# Designing a minibinder against a GNAT family N-acetyltransferase

The target is a GNAT family N-acetyltransferase from the Terrabacteria group.

Target sequence: MVTLRALSPDDAPALARVYSGASTRHTTGKPLTLDQAHDKIRTALARAAETPRAQWSWGILTDDELIGLIALRRRAPSMGTISYILREDSWDNGYATLAADQVVSIAFTTAGLNRLEAMHHPDNPASGRVLIKAGFTRVGTSDRHTDDGTTVPYQTYALQKP

Starting binder: MKFKMKHIKLEDLEWNIKYIKSQIKKLKKLKKEGKYTKEIINDVKDGVEDAREVLEAAIKKGKNSKKLEELIEKLEKLIEELEKLLKKF

In silico complex, binder last:
């Protein structure tokens, strides 16, 4: 149902649409411009070529349409974190869970990790449900300091390689 | 995204040392070339914050070995070097 692939420069308009509306609430806070989407793709491609490699980014596609972005960031030799964003009109179709399942498999095989962690804003409990369905267990909170001076207790999750 | 690691291993410090060294080289190259974006600089800043959390956790765990002490000092100096370089951007 969903496929993952590397981003290309041609994805910039679709990626800008992913970063619009409610999807930006706990990410960029505002829509990306087309130029900013191009910059995000260029950065993703450059990070993929770095040694040591610490970042993987994929477009999330359904019916050949890019509807989101999912990323894996290596934090230690055997541990990494995942994060994702979906275009608002693609929510509630199970797409995030399907994408997360694929990245979990890649992380534990190709990337050579044995532990994944993730977190979400407390006002976004749907992300917690996605993580649970992908096999993560809630392990606590991590306080994040926001630009407006508040502290937000992000919900944290972990998954060990079986 | 910031994660705190409760159990710090020597290999976590070694990986961050290698990583921070690579980011120092990257920023020096970008500064020389004069072509970089805010997103690239912010990515380096995020990596510094991650490395600082590893450093702080290692310091809090205590100096259990000479090797651990050496890695802590090396990582701290590299992080400070990279932070200083970031101020030029």
């Amino acid at each position: 149902m969903v496929t993952l692939r590397a981003l290309s420069p041609d994805d910039a308009p679709a990626l800008a649409r992913v970063y619009s509306g409610a999807s930006t609430r706990h990410t960029t806070g505002k829509p990306l411009t087309l130029d900013q989407a191009h910059d995000k793709i260029r950065t993703a491609l450059a990070r993929a070529a770095e040694t040591p490699r610490a970042q993987w980014s994929w477009g999330i596609l359904t019916d050949d349409e890019l509807i989101g972005l999912i990323a894996l960031r290596r934090r230690a030799p055997s541990m990494g974190t995942i994060s994702y964003i979906l275009r608002e009109d693609s929510w509630d179709n199970g797409y995030a869970t399907l994408a997360a399942d694929q990245v979990v498999s890649i992380a534990f095989t190709t990337a050579g990790l044995n532990r994944l962690e993730a977190m979400h804003h407390p006002d976004n409990p749907a992300s917690g449900r996605v993580l649970i369905k992908a096999g993560f267990t809630r392990v606590g909170t991590s306080d994040r300091h926001t630009d407006d001076g508040t502290t937000v207790p992000y919900q944290t999750y972990a998954l060990q390689k079986p | 995204m910031k994660f705190k690691m409760k159990h710090i291993k020597l290999e976590d410090l070694e990986w961050n040392i290698k990583y921070i060294k690579s980011q120092i080289k990257k920023l020096k190259k970008l500064k020389k070339e004069g072509k970089y974006t805010k997103e690239i600089i912010n990515d380096v800043k995020d990596g510094v914050e991650d490395a600082r959390e590893v450093l702080e956790a290692a310091i809090k765990k205590g100096k259990n070995s000479k090797k651990l002490e050496e890695l802590i000092e090396k990582l701290e100096k590299l992080i400070e070097e990279l932070e200083k370089l970031l101020k030029k951007f």

Every structure and outcome here is a computed prediction, not a laboratory measurement.

## 1. Lys26 to Glu

Problem: The binder's Lys26, in its first helix, forms a salt bridge with Glu50 in a target loop. What happens with Lys26 to Glu?

Solution: The mutant ranks worse and is dropped. Glu26 sits near Glu50, so attraction probably turns into repulsion. The binder shifts, and its Asp43 loses contact with the target's Arg47.

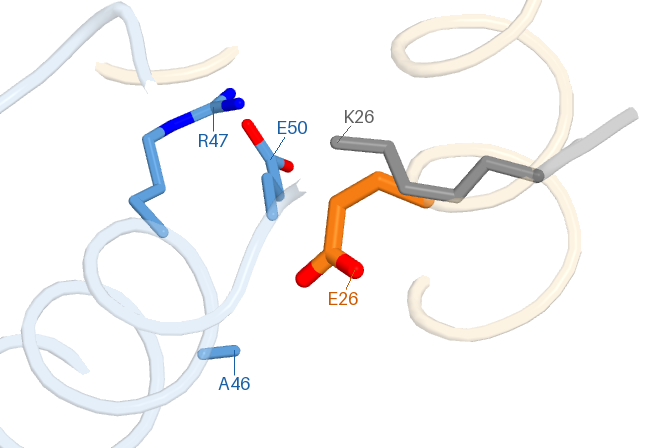
Lys26 to Glu, with the old side chain in gray, the new one in orange, and the target's Ala46, Arg47 and Glu50 in blue. Here and below, any dashes link polar atoms that lie close in one sampled model; the text goes by what most predictions agree on, which may be fewer bonds.

## 2. Glu39 to Val

Problem: In the binder's second helix, Glu39 rests against the target's Thr43 and pairs with its Lys40. How does Glu39 to Val fare?

Solution: Predicted binding is sharply reduced, and the binder cannot be placed reliably. Valine is short and uncharged, so losing the salt bridge is a likely cause. Glu39 stays.

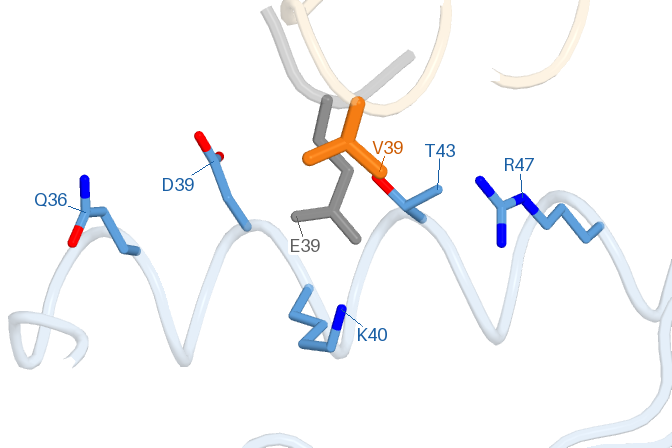
Glu39 to Val, with the target's Asp39, Lys40, Thr43 and Arg47.

## 3. Lys2 to His and Tyr19 to Leu

Problem: The binder's Lys2 grazes the target's Met119 and Arg144, while Tyr19, in the first helix, lies against the target's Pro52 and Ala54. What do Lys2 to His and Tyr19 to Leu do together?

Solution: The calculation disfavors the pair, so neither is kept. His2 remains peripheral, and Leu19 only brushes Pro52 and Ala54. Losing the ring's broad surface may matter, though neither swap is tested alone.

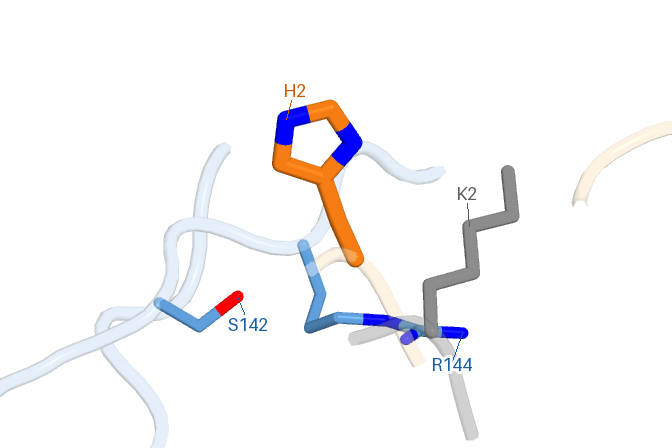
Lys2 to His, with the target's Ser142 and Arg144.

## 4. Phe3 to Leu and Asp12 to Glu

Problem: Phe3, in the binder's opening loop, leans on the target's Arg75 and Thr81. Asp12, in the first helix, skims the target's Ala76 and Pro77. What comes of Phe3 to Leu with Asp12 to Glu?

Solution: Computed binding goes down, and both swaps are dropped. Glu12 reaches Ala76, but Leu3 finds no lasting partner. The missing ring could explain the drop, although the two effects cannot be separated.

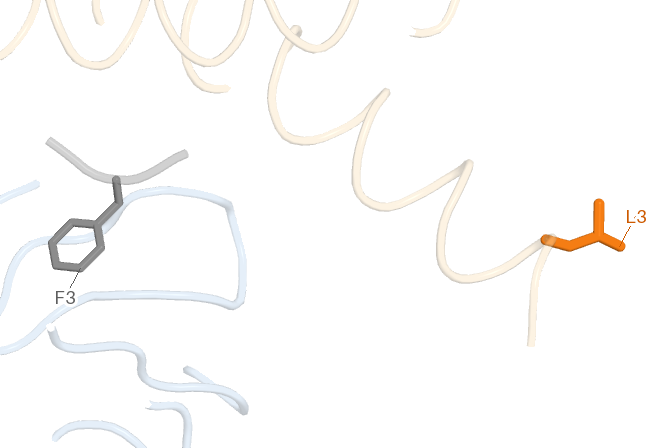
Phe3 to Leu, with the old binder overlaid on the new pose and no target residue near enough to draw.

## 5. Asp43 to Met

Problem: The binder's Asp43, in the second helix, forms salt bridges with the target's Arg47 and Arg73. What does Asp43 to Met do?

Solution: It is predicted to diminish binding, so Asp43 stays. Met43 lies against the target's Arg47 and Gln55 but forms neither bridge. A short polar side chain probably suits this spot between arginines better than a long greasy one.

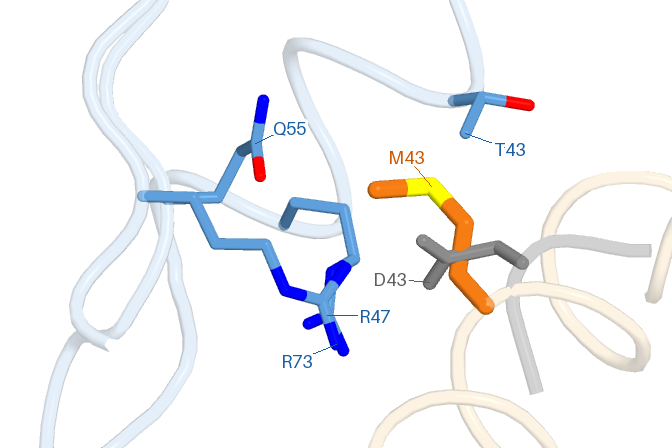
Asp43 to Met, with the target's Thr43, Arg47, Gln55 and Arg73.

## 6. Lys2 to Gln and Glu39 to Gln

Problem: The binder's Lys2 lies at the edge of the interface, and its Glu39 pairs with the target's Lys40. How do Lys2 to Gln and Glu39 to Gln fare together?

Solution: The mutant ranks worse, has no dependable pose and is set aside. Glutamine keeps glutamate's shape without its charge, which fits a need for an acid at 39, but the other swap may contribute.

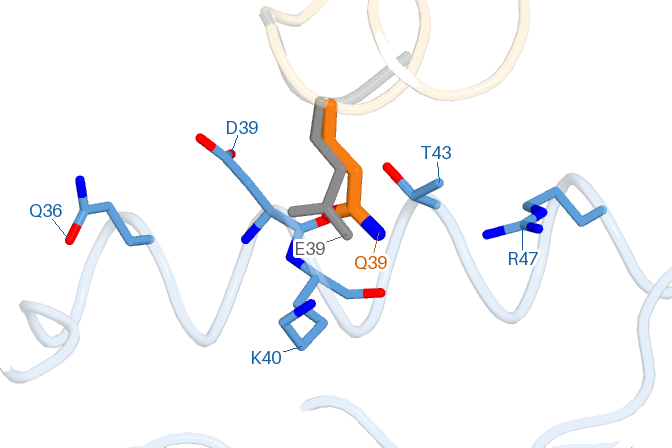
Glu39 to Gln, overlaid on the earlier design's pose, with the target's Asp39, Lys40, Thr43 and Arg47.

## 7. Asp12 to Asn

Problem: The binder's Asp12 makes only light contact with the target's Ala76 and Pro77. What follows from Asp12 to Asn?

Solution: Predicted binding is reduced, and the binder's placement becomes uncertain. Such faint contacts do not explain the loss. Asp12 is retained.

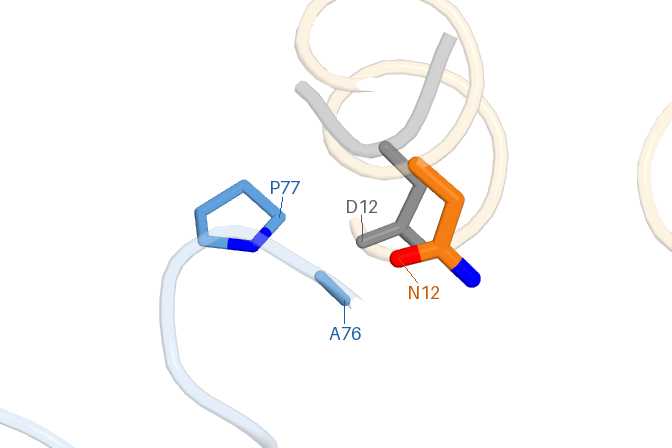
Asp12 to Asn, with the target's Ala76 and Pro77.

## 8. Lys2 to Arg

Problem: The binder's Lys2 just reaches the target's Met119 and Arg144. Does Lys2 to Arg make a difference?

Solution: Predicted binding is essentially unchanged, so Lys2 stays. Arg2 comes near the target's Arg75, also positive, at little apparent cost, perhaps because the chain's end can move.

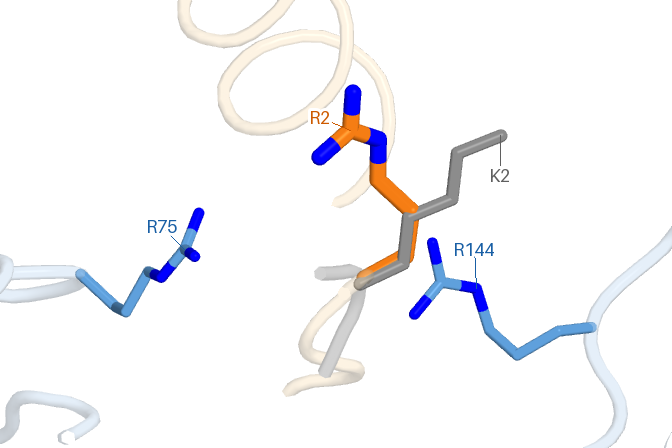
Lys2 to Arg, with the target's Arg75 and Arg144.

## 9. Ile40 to Glu

Problem: The binder's Ile40, in the second helix, brushes the target's Thr43. What happens with Ile40 to Glu?

Solution: Computed binding goes up, and this mutant becomes the best design so far. Glu40 still only brushes Thr43. Elsewhere, the binder's Trp15 gains contact with the target's Pro52, and its Gln23 hydrogen-bonds to the target's Glu50. An acid may suit this positively charged face, though the local contacts do not establish that.

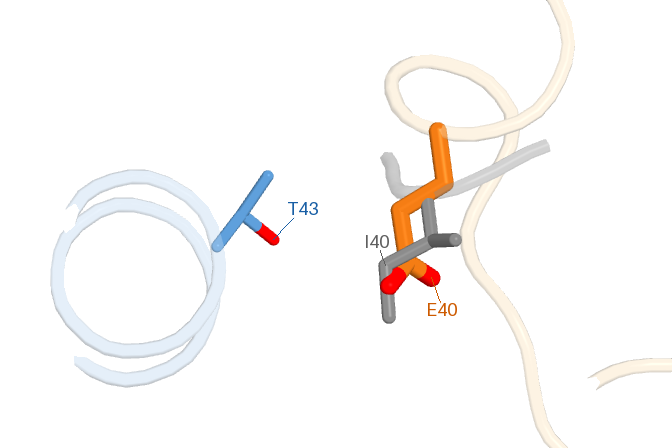
Ile40 to Glu, with the target's Thr43.

## 10. Phe3 to Tyr and Met5 to Phe

Problem: In the best design so far, the binder's Phe3 rests on the target's Met79 and its Met5 on the target's Ala76. What do Phe3 to Tyr and Met5 to Phe bring?

Solution: The mutant ranks about the same, and neither swap is adopted. Tyr3 holds Met79 and adds Ala76, while Phe5 only grazes Arg75 and Ala76. A small gain and a small loss may cancel.

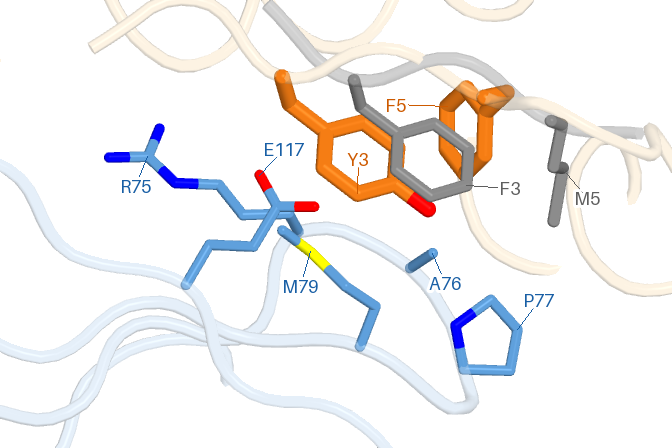
Phe3 to Tyr and Met5 to Phe, with the target's Arg75, Ala76, Pro77, Met79 and Glu117.

## 11. Phe3 to Val

Problem: The ring of the binder's Phe3 lies on Met79, in a target strand. How does Phe3 to Val compare?

Solution: The calculation disfavors it, so Phe3 remains. Val3 still touches Met79, but the binder's Trp15 loses the target's Ala54. Taken with the leucine and tyrosine mutants, this suggests a ring covers the patch better than a branched side chain.

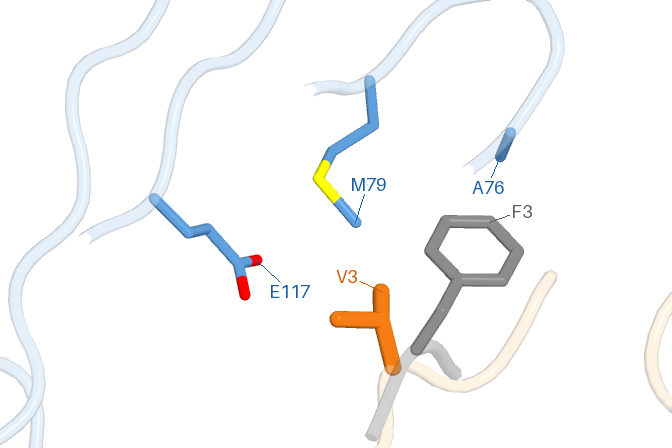
Phe3 to Val, with the target's Ala76, Met79 and Glu117.

## 12. Lys4 to Asn

Problem: Lys4, in the binder's opening loop, has no persistent target contact. What is the effect of Lys4 to Asn?

Solution: Computed binding holds about level, and the swap is not kept. Asn4 has no regular partner either, which probably explains the indifference.

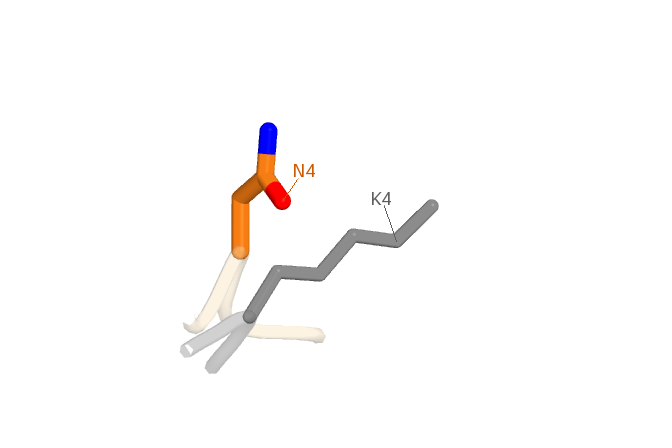
Lys4 to Asn, with no target residue close enough to show.

## 13. Trp15 to Tyr and Glu39 to Tyr

Problem: Trp15, in the binder's first helix, spans the target's Pro52, Ala54, Arg74 and Pro77, while the binder's Glu39 pairs with the target's Lys40. What about Trp15 to Tyr with Glu39 to Tyr?

Solution: The mutant ranks far worse, cannot be positioned with confidence and is discarded. It shrinks a widely contacting ring and removes an acid. Either could be responsible, so this does not prove that tryptophan is essential.

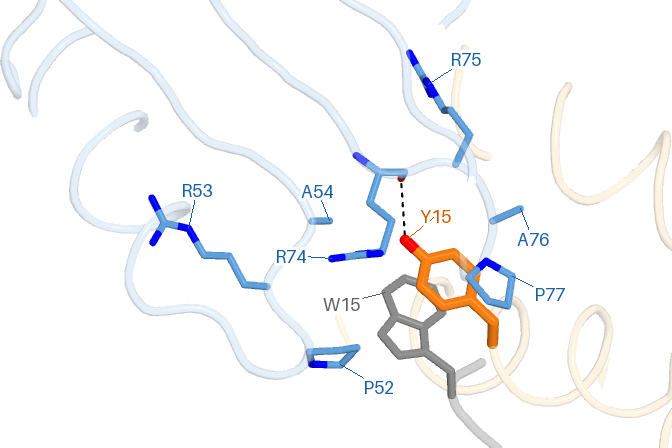
Trp15 to Tyr, with target residues including Pro52, Ala54, Arg74 and Pro77.

## 14. Lys18 to Arg and Glu40 to Trp

Problem: The binder's Lys18, in the first helix, lies against the target's Pro52, and its Glu40 skims the target's Thr43. What results from Lys18 to Arg and Glu40 to Trp?

Solution: Computed binding goes down steeply, and both are dropped. Trp40 settles on the target's Thr43 and Ala46, but Arg18 only grazes Pro52, and the binder's Trp15 loses that proline. Added bulk or lost negative charge may unsettle the fit, though neither swap is isolated.

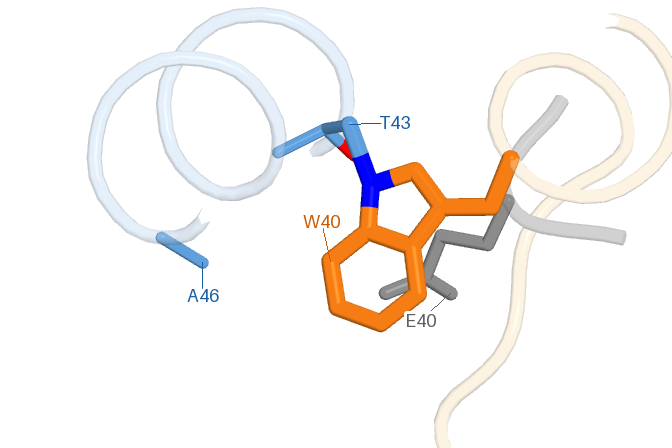
Glu40 to Trp, with the target's Thr43 and Ala46.

## 15. Asn16 to Gln and Leu68 to Phe

Problem: Neither Asn16, in the binder's first helix, nor Leu68, in its third, keeps contact with the target. What do Asn16 to Gln and Leu68 to Phe do?

Solution: The pair is predicted to boost binding greatly, and both carry forward in the new best design so far. Gln16 lightly touches the target's Arg75, Ala76 and Pro77, while Phe68 stays off the interface. These contacts do not explain so large a gain. Phe68 might steady the binder's fold, but neither swap can be credited alone.

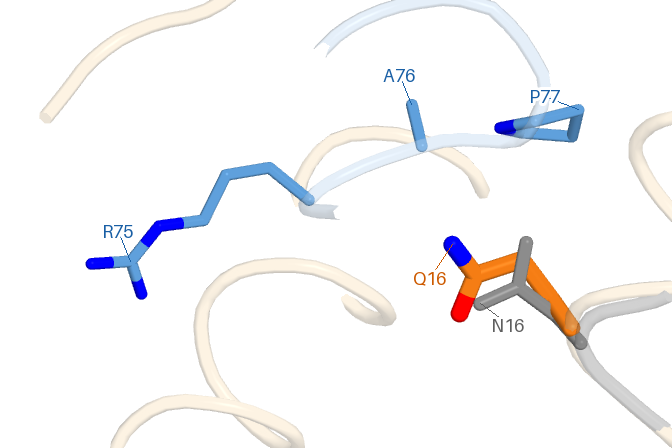
Asn16 to Gln, with the target's Arg75, Ala76 and Pro77.

## 16. Phe3 to Tyr and Asp43 to Asn

Problem: The binder's Phe3 rests on the target's Met79. Its Asp43 bridges the target's Arg47 and Arg73 and makes a backbone hydrogen bond with the latter. How do Phe3 to Tyr and Asp43 to Asn fare?

Solution: Predicted binding barely moves, and neither is adopted. Tyr3 again adds Ala76. Asn43 gives up both salt bridges but keeps the hydrogen bond and still lies against Arg47. Size and polarity may matter more than charge here, unless Tyr3 masks a loss.

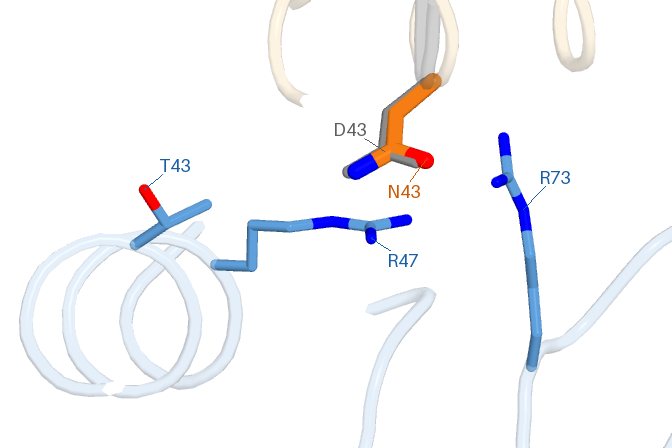
Asp43 to Asn, with the target's Thr43, Arg47 and Arg73.

## 17. Glu39 to Ala and Asp50 to Gln

Problem: Along the binder's second helix, Glu39 pairs with the target's Lys40 and Asp50 with the target's Arg75. What happens with Glu39 to Ala and Asp50 to Gln?

Solution: The calculation strongly disfavors the mutant, and it is dropped. Ala39 loses steady contact, while Gln50 stays against Arg75 and hydrogen-bonds to its backbone. That probably cannot replace two salt bridges, though each swap's share is unknown.

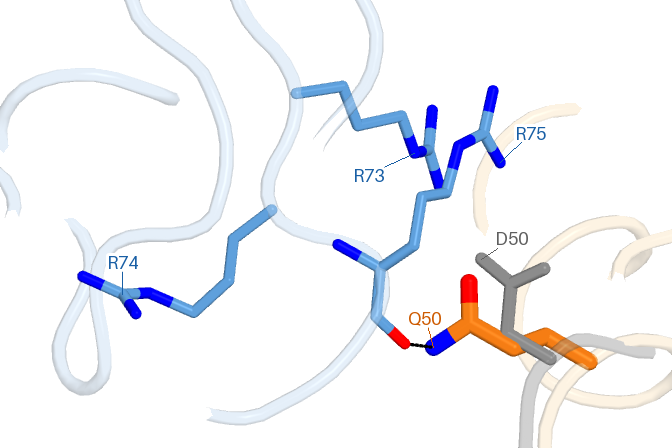
Asp50 to Gln, with the target's Arg73, Arg74 and Arg75.

## What this target wants

The best design overall is mutant 15, which carries Asn16 to Gln, Ile40 to Glu and Leu68 to Phe. It ranks far better than the start, with a confidently predicted interface.

Final binder: MKFKMKHIKLEDLEWQIKYIKSQIKKLKKLKKEGKYTKEEINDVKDGVEDAREVLEAAIKKGKNSKKFEELIEKLEKLIEELEKLLKKF

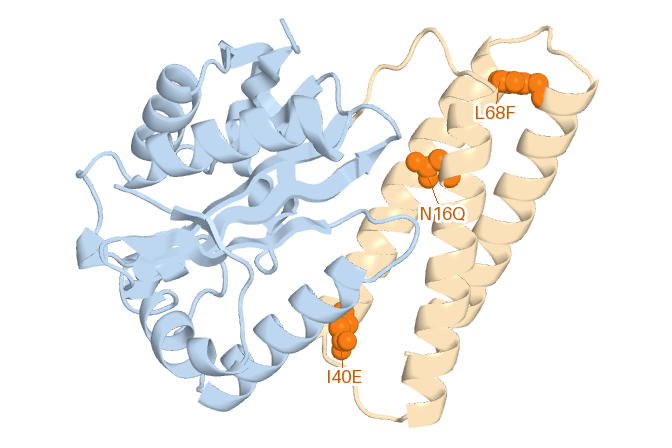
The final complex, with the target in pale blue, the binder in pale orange and the changed side chains as orange spheres.

The predictions favor an acidic second helix facing the target's positive charges. The binder's Glu39 pairs with the target's Lys40, and every mutant replacing it ranks worse. In the final model, the binder's Glu40 bridges to Arg42, its Asp43 to Arg47 and Arg73, and its Asp50 to Arg75. Position 43 seems to need a short polar side chain more than a charge.

On the first helix, the favored design has rings at Trp15 and Tyr19, which join Lys18 around the target's Pro52, though these are only tested in paired swaps. The binder's Lys26 and Gln23 meet the target's Glu50. The calculation also prefers a ring at binder position 3 against the target's Met79, Asp at 12, and Gln16 together with Phe68. Positions 2 and 4 tolerate the single swaps tried.

The predictions argue against removing the acid at binder position 39 or 12, putting an acid at 26, using a long greasy residue at 43, or giving up the ring at 3. Bulk at 40 is also suspect.